Mutational analysis of a minibinder against a winged helix-turn-helix domain

The starting design is an 81-residue minibinder that lays its second and third helices against a winged helix-turn-helix domain-containing protein from Actinomycetota.

Target sequence: AVLEVGDLRLDTARVEAYRGGRPLSLTPKEFGVLHYLMTRPGHVVSTEELLEHVWDEHTDPFTNTVRVTVGTLRRKLAGDGDSPIETVISRGYRLRGAR

Starting design: NNQEEAEATEENIAEARRKLKALIPEFVARLDDARGDDEAFLATVGWGFNRFLEIAKESGDVEALQDLYREMEDKMEEYLQ

Here is the predicted structure of the unmutated complex.
Amino acid sequence: AVLEVGDLRLDTARVEAYRGGRPLSLTPKEFGVLHYLMTRPGHVVSTEELLEHVWDEHTDPFTNTVRVTVGTLRRKLAGDGDSPIETVISRGYRLRGAR
Amino acid sequence: NNQEEAEATEENIAEARRKLKALIPEFVARLDDARGDDEAFLATVGWGFNRFLEIAKESGDVEALQDLYREMEDKMEEYLQ
Repeated sequence: AVLEVGDLRLDTARVEAYRGGRPLSLTPKEFGVLHYLMTRPGHVVSTEELLEHVWDEHTDPFTNTVRVTVGTLRRKLAGDGDSPIETVISRGYRLRGAR
Repeated sequence: NNQEEAEATEENIAEARRKLKALIPEFVARLDDARGDDEAFLATVGWGFNRFLEIAKESGDVEALQDLYREMEDKMEEYLQ
């Protein structure tokens, strides 16, 4: 399936991601986070929700592995500009609905 | 007034801002110390953001501190690929 939100395009069958046509080289967890956020554009998604839906493995990060993963994803999405992923302090992360 | 949560006042927000402005350089120094050690790095990230939120709750208005939270995220992200 292909998901599109604003200038983001995700091909889940081929595990491919693009921003404005630029291919993104994402790790499996980065891809999973982006995928999940793209199914809920404009919604605040908590760290716990991301852990539940993206981190199905029994790796238990007592530190904020989600926070680091969102950080690396955010940098890759930004390129020369701003990332479309916003942090809502104390609540979680939101993919800015482009239009 | 229930004391479970701090009351949001300009004074409480200003105090939290001062503490958070002091926290950020300590956070950065600890991130530097954790270079090359992924486990220590993740532990430091967890400590720093937990400490941030503890201080932010003392303000009674966590959202008023969003700009400093973003600054701290930006500092952490300087250490990421």

Binder residues Phe52, Leu53, Val62, Gln66 and Tyr69 gather around Ile89 in a target loop. Along a target helix, binder Phe49 and Met76 meet Arg67, Leu42 and Leu80 cover Val68, and Glu73 and Glu77 form salt bridges with Arg74. All structures, gains, losses and neutral results here are computed, not measured. Each variant is made from the template, the best design so far.

1. Phe52Leu/Glu77Lys/Gln81Asn scores far below the starting design and has no reliable pose. In the template, Phe52 rests on target Ile89, Gln81 grazes target Arg75, and Glu77 pairs with target Arg74. Lysine would replace that salt bridge with repulsion, a plausible cause, although the three effects cannot be separated.

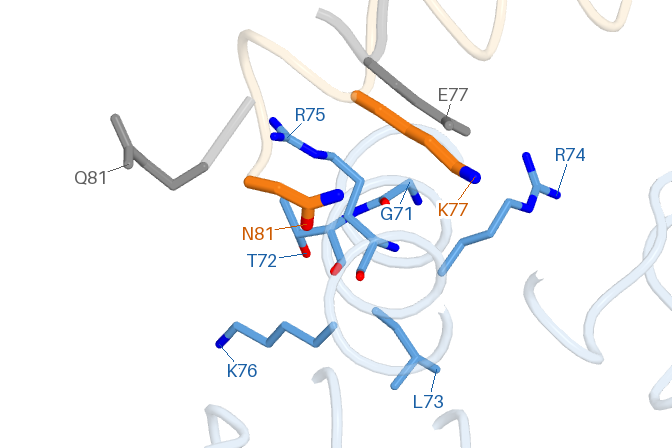
Glu77Lys and Gln81Asn overlaid on the template pose near target Arg74 and Arg75, with old side chains gray, new ones orange and target residues blue. These views use one predicted model apiece and draw its polar contacts as dashes; the description keeps to bonds found in a majority of the models.

2. Gln66Leu/Leu80Phe underperforms badly in silico, and its placement is uncertain. Binder Gln66 hydrogen-bonds to the backbone of target Thr87 and Ile89, which a leucine side chain cannot do. Phenylalanine may also be too bulky where binder Leu80 lies against target Val68, Gly71 and Thr72.

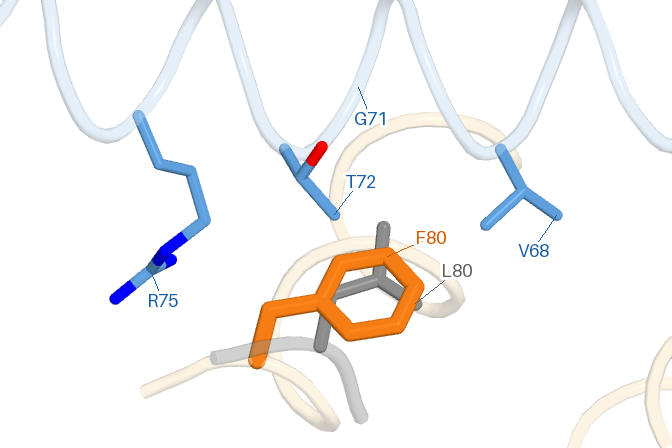
Leu80Phe beside target Val68, Gly71 and Thr72.

3. With Val45Leu/Phe52Val, the modelled interaction gets much weaker, and no dependable pose emerges. Both positions are in binder helix 2, where Val45 brushes target Asn64 and Arg67 and Phe52 contacts target Ile89. The replacements remain hydrophobic, which points to size or shape as the problem.

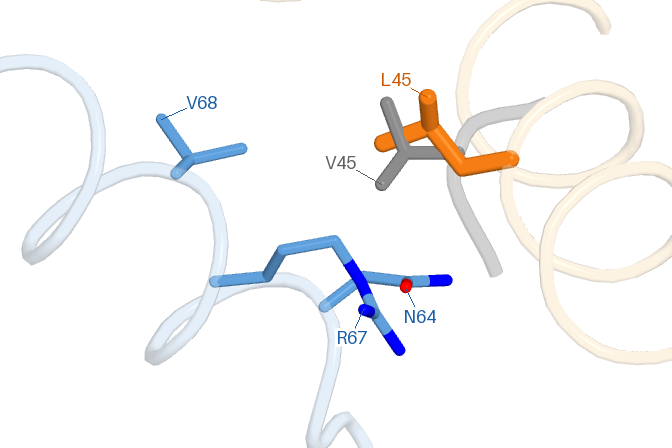
Val45Leu near target Asn64, Arg67 and Val68.

4. Gln66Asn/Asp74Arg/Met76Arg, all in helix 3, scores far below the template and fails to dock convincingly. Asparagine keeps the amide of Gln66 but may be too short to reach the target backbone. Arginine at 76 would put a positive charge where methionine meets target Arg67. Binder Asp74 has no steady contact to lose.

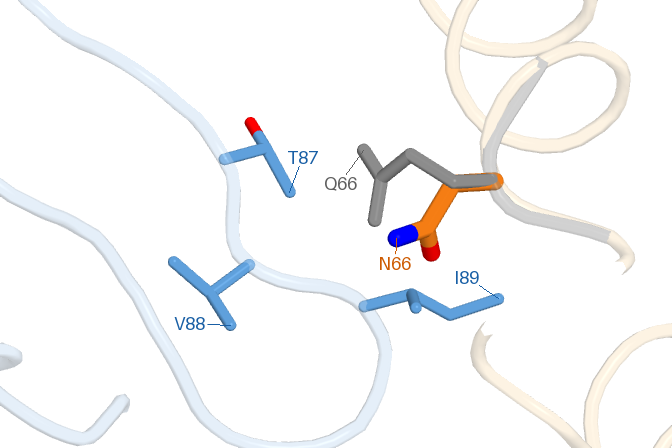
Gln66Asn overlaid on the template pose beside target Thr87, Val88 and Ile89.

5. Phe52Val/Glu77Pro greatly weakens the modelled interaction, leaving the pose unresolved. Valine offers target Ile89 less surface than phenylalanine does. Proline cannot keep the salt bridge to target Arg74 and, lacking a backbone amide hydrogen, may distort the end of binder helix 3.

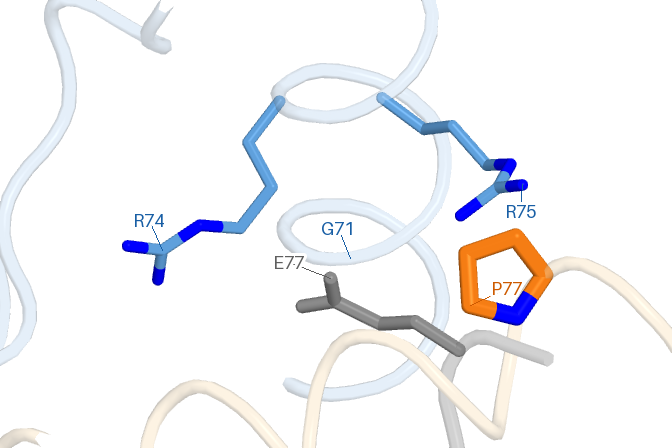
Glu77Pro opposite target Gly71, Arg74 and Arg75.

6. Leu42Met/Leu80Ile scores about level with the template and is not retained. Met42, in binder helix 2, keeps the contact with target Val68 and also reaches Asn64. Ile80, in the binder's terminal loop, covers target Val68, Gly71 and Thr72 just as leucine does. Both sites appear to tolerate hydrophobic side chains of similar size.

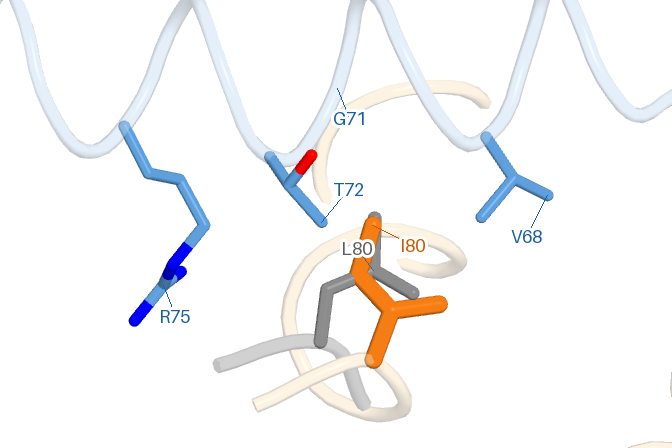
Leu80Ile against target Val68, Gly71 and Thr72.

7. Ala43Asn/Glu73His/Gln81Ile underperforms the template in silico. Binder His73 still touches target Thr87 and gains a hydrogen bond to Tyr93, but gives up glutamate's salt bridge to Arg74 and hydrogen bond to Thr87. Elsewhere, binder Asp74 picks up a salt bridge to target Arg74 and binder Gln66 a hydrogen bond to Thr87, apparently without compensating. Asn43 only grazes target Phe62, and Ile81 has no persistent contact.

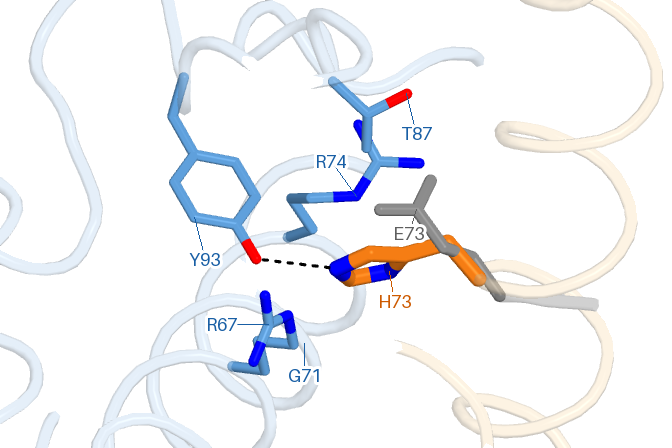
Glu73His among target Arg74, Thr87 and Tyr93.

8. Val62Glu/Leu65Met outperforms the starting design in silico and becomes the template. Early in helix 3, position 62 exchanges hydrophobic contact with target Ile89 for a hydrogen bond to Ser90, while position 65 only skims Ile89 before and after. A polar partner for the serine plausibly suits this loop, though the two mutations are tested together.

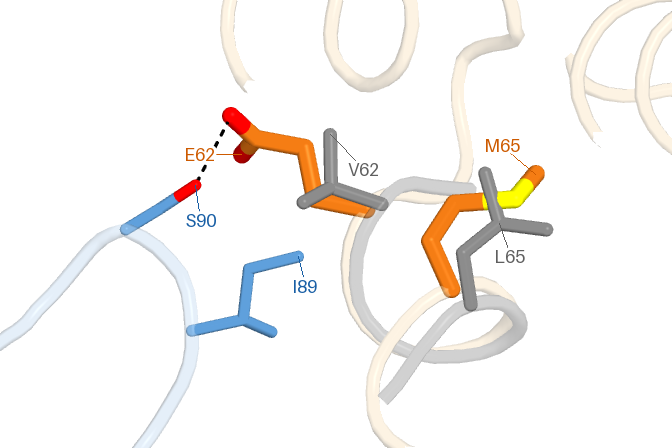
Val62Glu and Leu65Met beside target Ile89 and Ser90.

9. Ala43Ser/Met65Leu/Arg70Glu leaves the modelled interaction essentially unchanged, so the template stands. Binder positions 43 and 65 keep their marginal contacts with target Asn64 and Ile89, respectively. Binder Arg70 lies against the like-charged target Arg74, whereas Glu70 merely brushes Thr87 and forms no salt bridge. The tolerated return to Leu65 suggests, without proving, that Glu62 underlies the preceding gain.

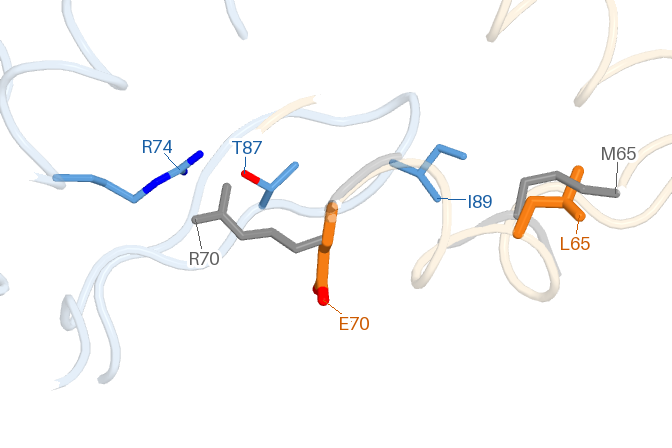
Arg70Glu and Met65Leu with target Arg74, Thr87 and Ile89.

10. Phe49Lys/Glu62Ser/Glu73Val scores far below the template, with no credible bound arrangement. Lysine would set a positive charge where the Phe49 ring meets target Arg67, and valine cannot reproduce the polar bonds of Glu73 to target Arg74 and Thr87. Ser62 may also fall short of target Ser90.

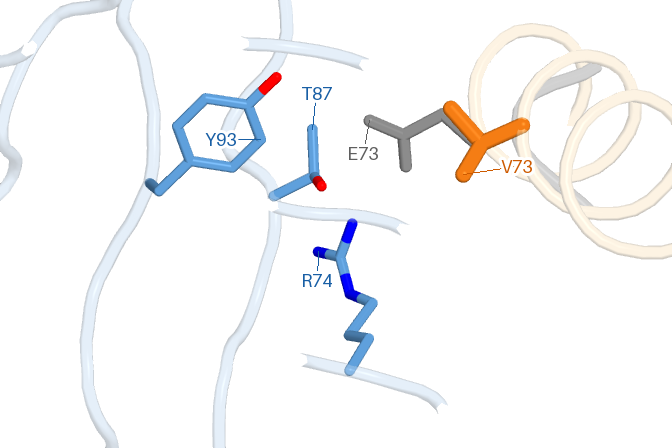
Glu73Val overlaid on the template pose near target Arg74, Thr87 and Tyr93.

11. With Phe52Leu/Arg70Val/Met76Phe, the modelled interaction gets weaker. Binder Phe76 sits more fully on target Arg67 and Val68 than methionine does, and Val70 removes the like charge beside target Arg74. However, Leu52 scarcely reaches target Ile89, binder Leu53 loses that residue, and binder Val45 loses target Asn64. Looser packing along helix 2 may outweigh any benefit in helix 3.

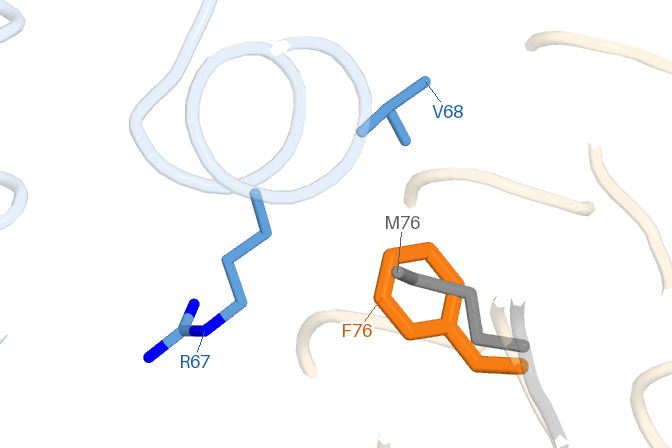
Met76Phe next to target Arg67 and Val68.

12. Arg70Val/Asp74Arg/Glu78Gln scores above the template, and all three helix 3 mutations are carried forward. Neither Val70 nor binder Arg74 contacts the target steadily, Gln78 newly grazes target Arg75, and binder Val45 loses target Asn64. Relief of repulsion between binder Arg70 and target Arg74 is a possible reason. Variants 9 and 11 also remove that arginine without a net gain, so the contacts explain this result only partly.

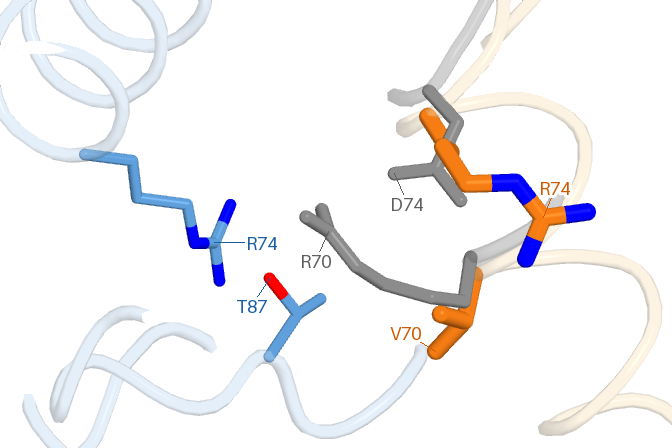
Binder mutations Arg70Val and Asp74Arg near target Arg74 and Thr87.

13. Phe49Tyr/Gln66Ile/Tyr69Ala underperforms severely in silico and cannot be placed with confidence. Isoleucine lacks the amide with which Gln66 holds the target backbone. Alanine removes the Tyr69 ring from target Thr87 and Ile89, along with its hydrogen bond to Arg67. These losses could account for the result, leaving the effect of the added hydroxyl at binder position 49 unknown.

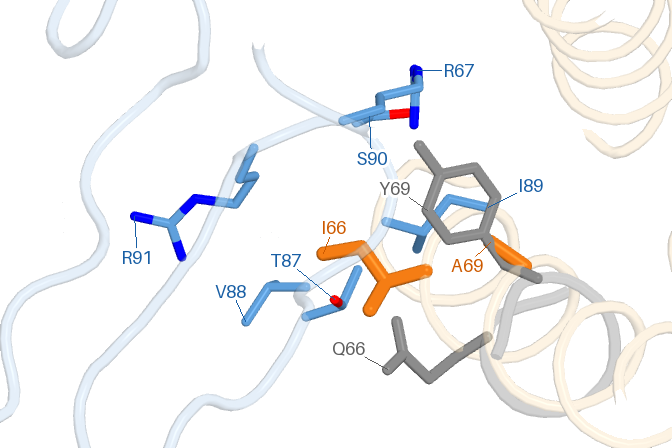
Gln66Ile and Tyr69Ala overlaid on the template pose near target Arg67, Thr87 and Ile89.

14. Leu42Val/Met65Ala/Leu80Ala makes the modelled interaction much weaker, although the binder still docks. Val42 touches target Asn64 but loses both the backbone hydrogen bond to it and the contact with Val68. Ala80 hardly reaches target Val68 and Thr72, and position 65 remains peripheral. Binder Met76 gains contact with Val68, but this seems insufficient to replace two leucines on the target helix.

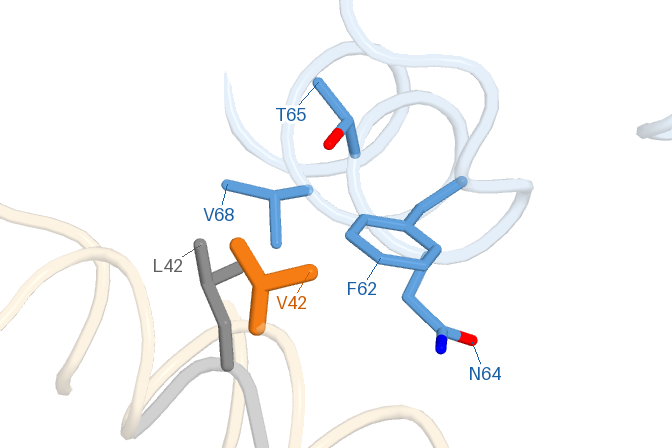
Leu42Val beside target Asn64 and Val68.

15. Phe49Leu/Glu62Asp/Glu73Val scores far below the template and yields no trustworthy pose. The substitutions facing target Arg67 and Ser90 are milder than in variant 10, preserving hydrophobicity at 49 and charge at 62. Suspicion therefore falls on the shared Glu73Val and its lost salt bridge to target Arg74, although neither variant isolates it.

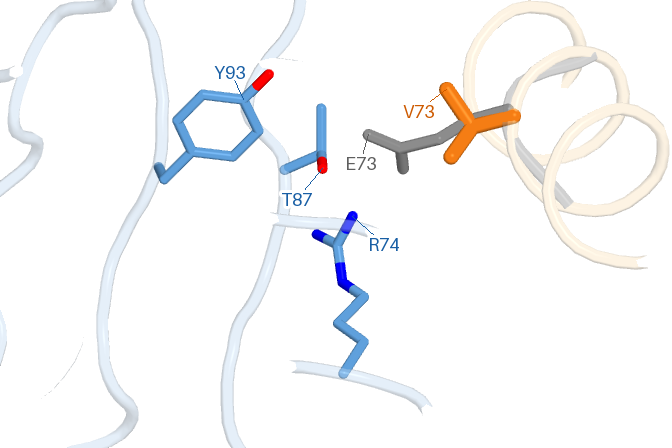
Glu73Val superimposed on the template pose, with target Arg74, Thr87 and Tyr93.

16. Ala56Pro/Leu80Lys underperforms by a wide margin in silico, with no well-defined pose. Binder Ala56 only skims target Ile89, but proline there could disrupt helix 2. Lysine at 80 would bring a charge onto the patch around target Val68 and Gly71, near the positive Arg75.

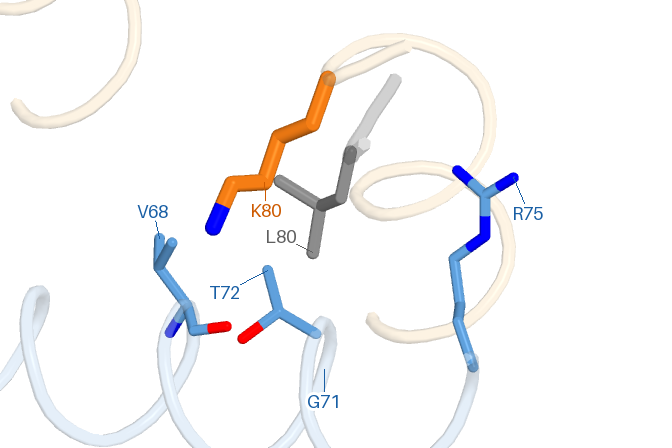
Leu80Lys overlaid on the template pose at target Val68, Gly71, Thr72 and Arg75.

17. Asp61Lys/Gln78Ala scores on a par with the template and is not adopted. Binder loop position 61 makes no lasting target contact with either charge, and Ala78 grazes target Arg75 as glutamine does. Binder Val45 regains target Asn64 without evident benefit. Both mutated positions appear peripheral.

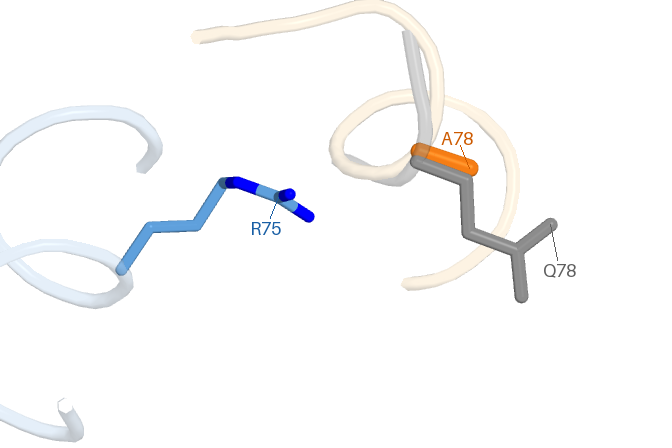
Gln78Ala near target Arg75.

The best design overall is variant 12, which carries Val62Glu/Leu65Met/Arg70Val/Asp74Arg/Glu78Gln. It scores far above the starting design, and its interface is predicted with confidence.

Final design: NNQEEAEATEENIAEARRKLKALIPEFVARLDDARGDDEAFLATVGWGFNRFLEIAKESGDEEAMQDLYVEMERKMEQYLQ

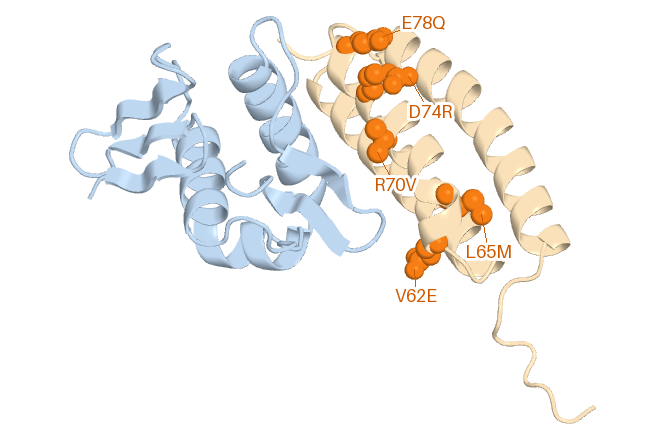
The final complex, with the target pale blue, the binder pale orange and side chains that differ from the start as orange spheres.

At the target's Thr87 to Ser90 segment, the predictions favor a binder that surrounds Ile89 with large side chains (Phe52, Leu53 and Tyr69), reaches the backbone with Gln66, and offers Ser90 a hydrogen-bond partner such as Glu62. Along the target helix, they favor Phe49 and Tyr69 against Arg67, glutamates at 73 and 77 for Arg74, and leucine-sized hydrophobic residues at 42 and 80 over Val68.

The predictions disfavor variants that shrink these hydrophobic anchors, replace Gln66, Glu73 or Glu77, or put proline in the interface helices. Positive charge appears best kept from binder positions 49, 76, 77 and 80, and perhaps 70, which lie near target arginines, while it is tolerated at 61 and 74. Because every variant combines mutations, these single-position preferences remain inferences.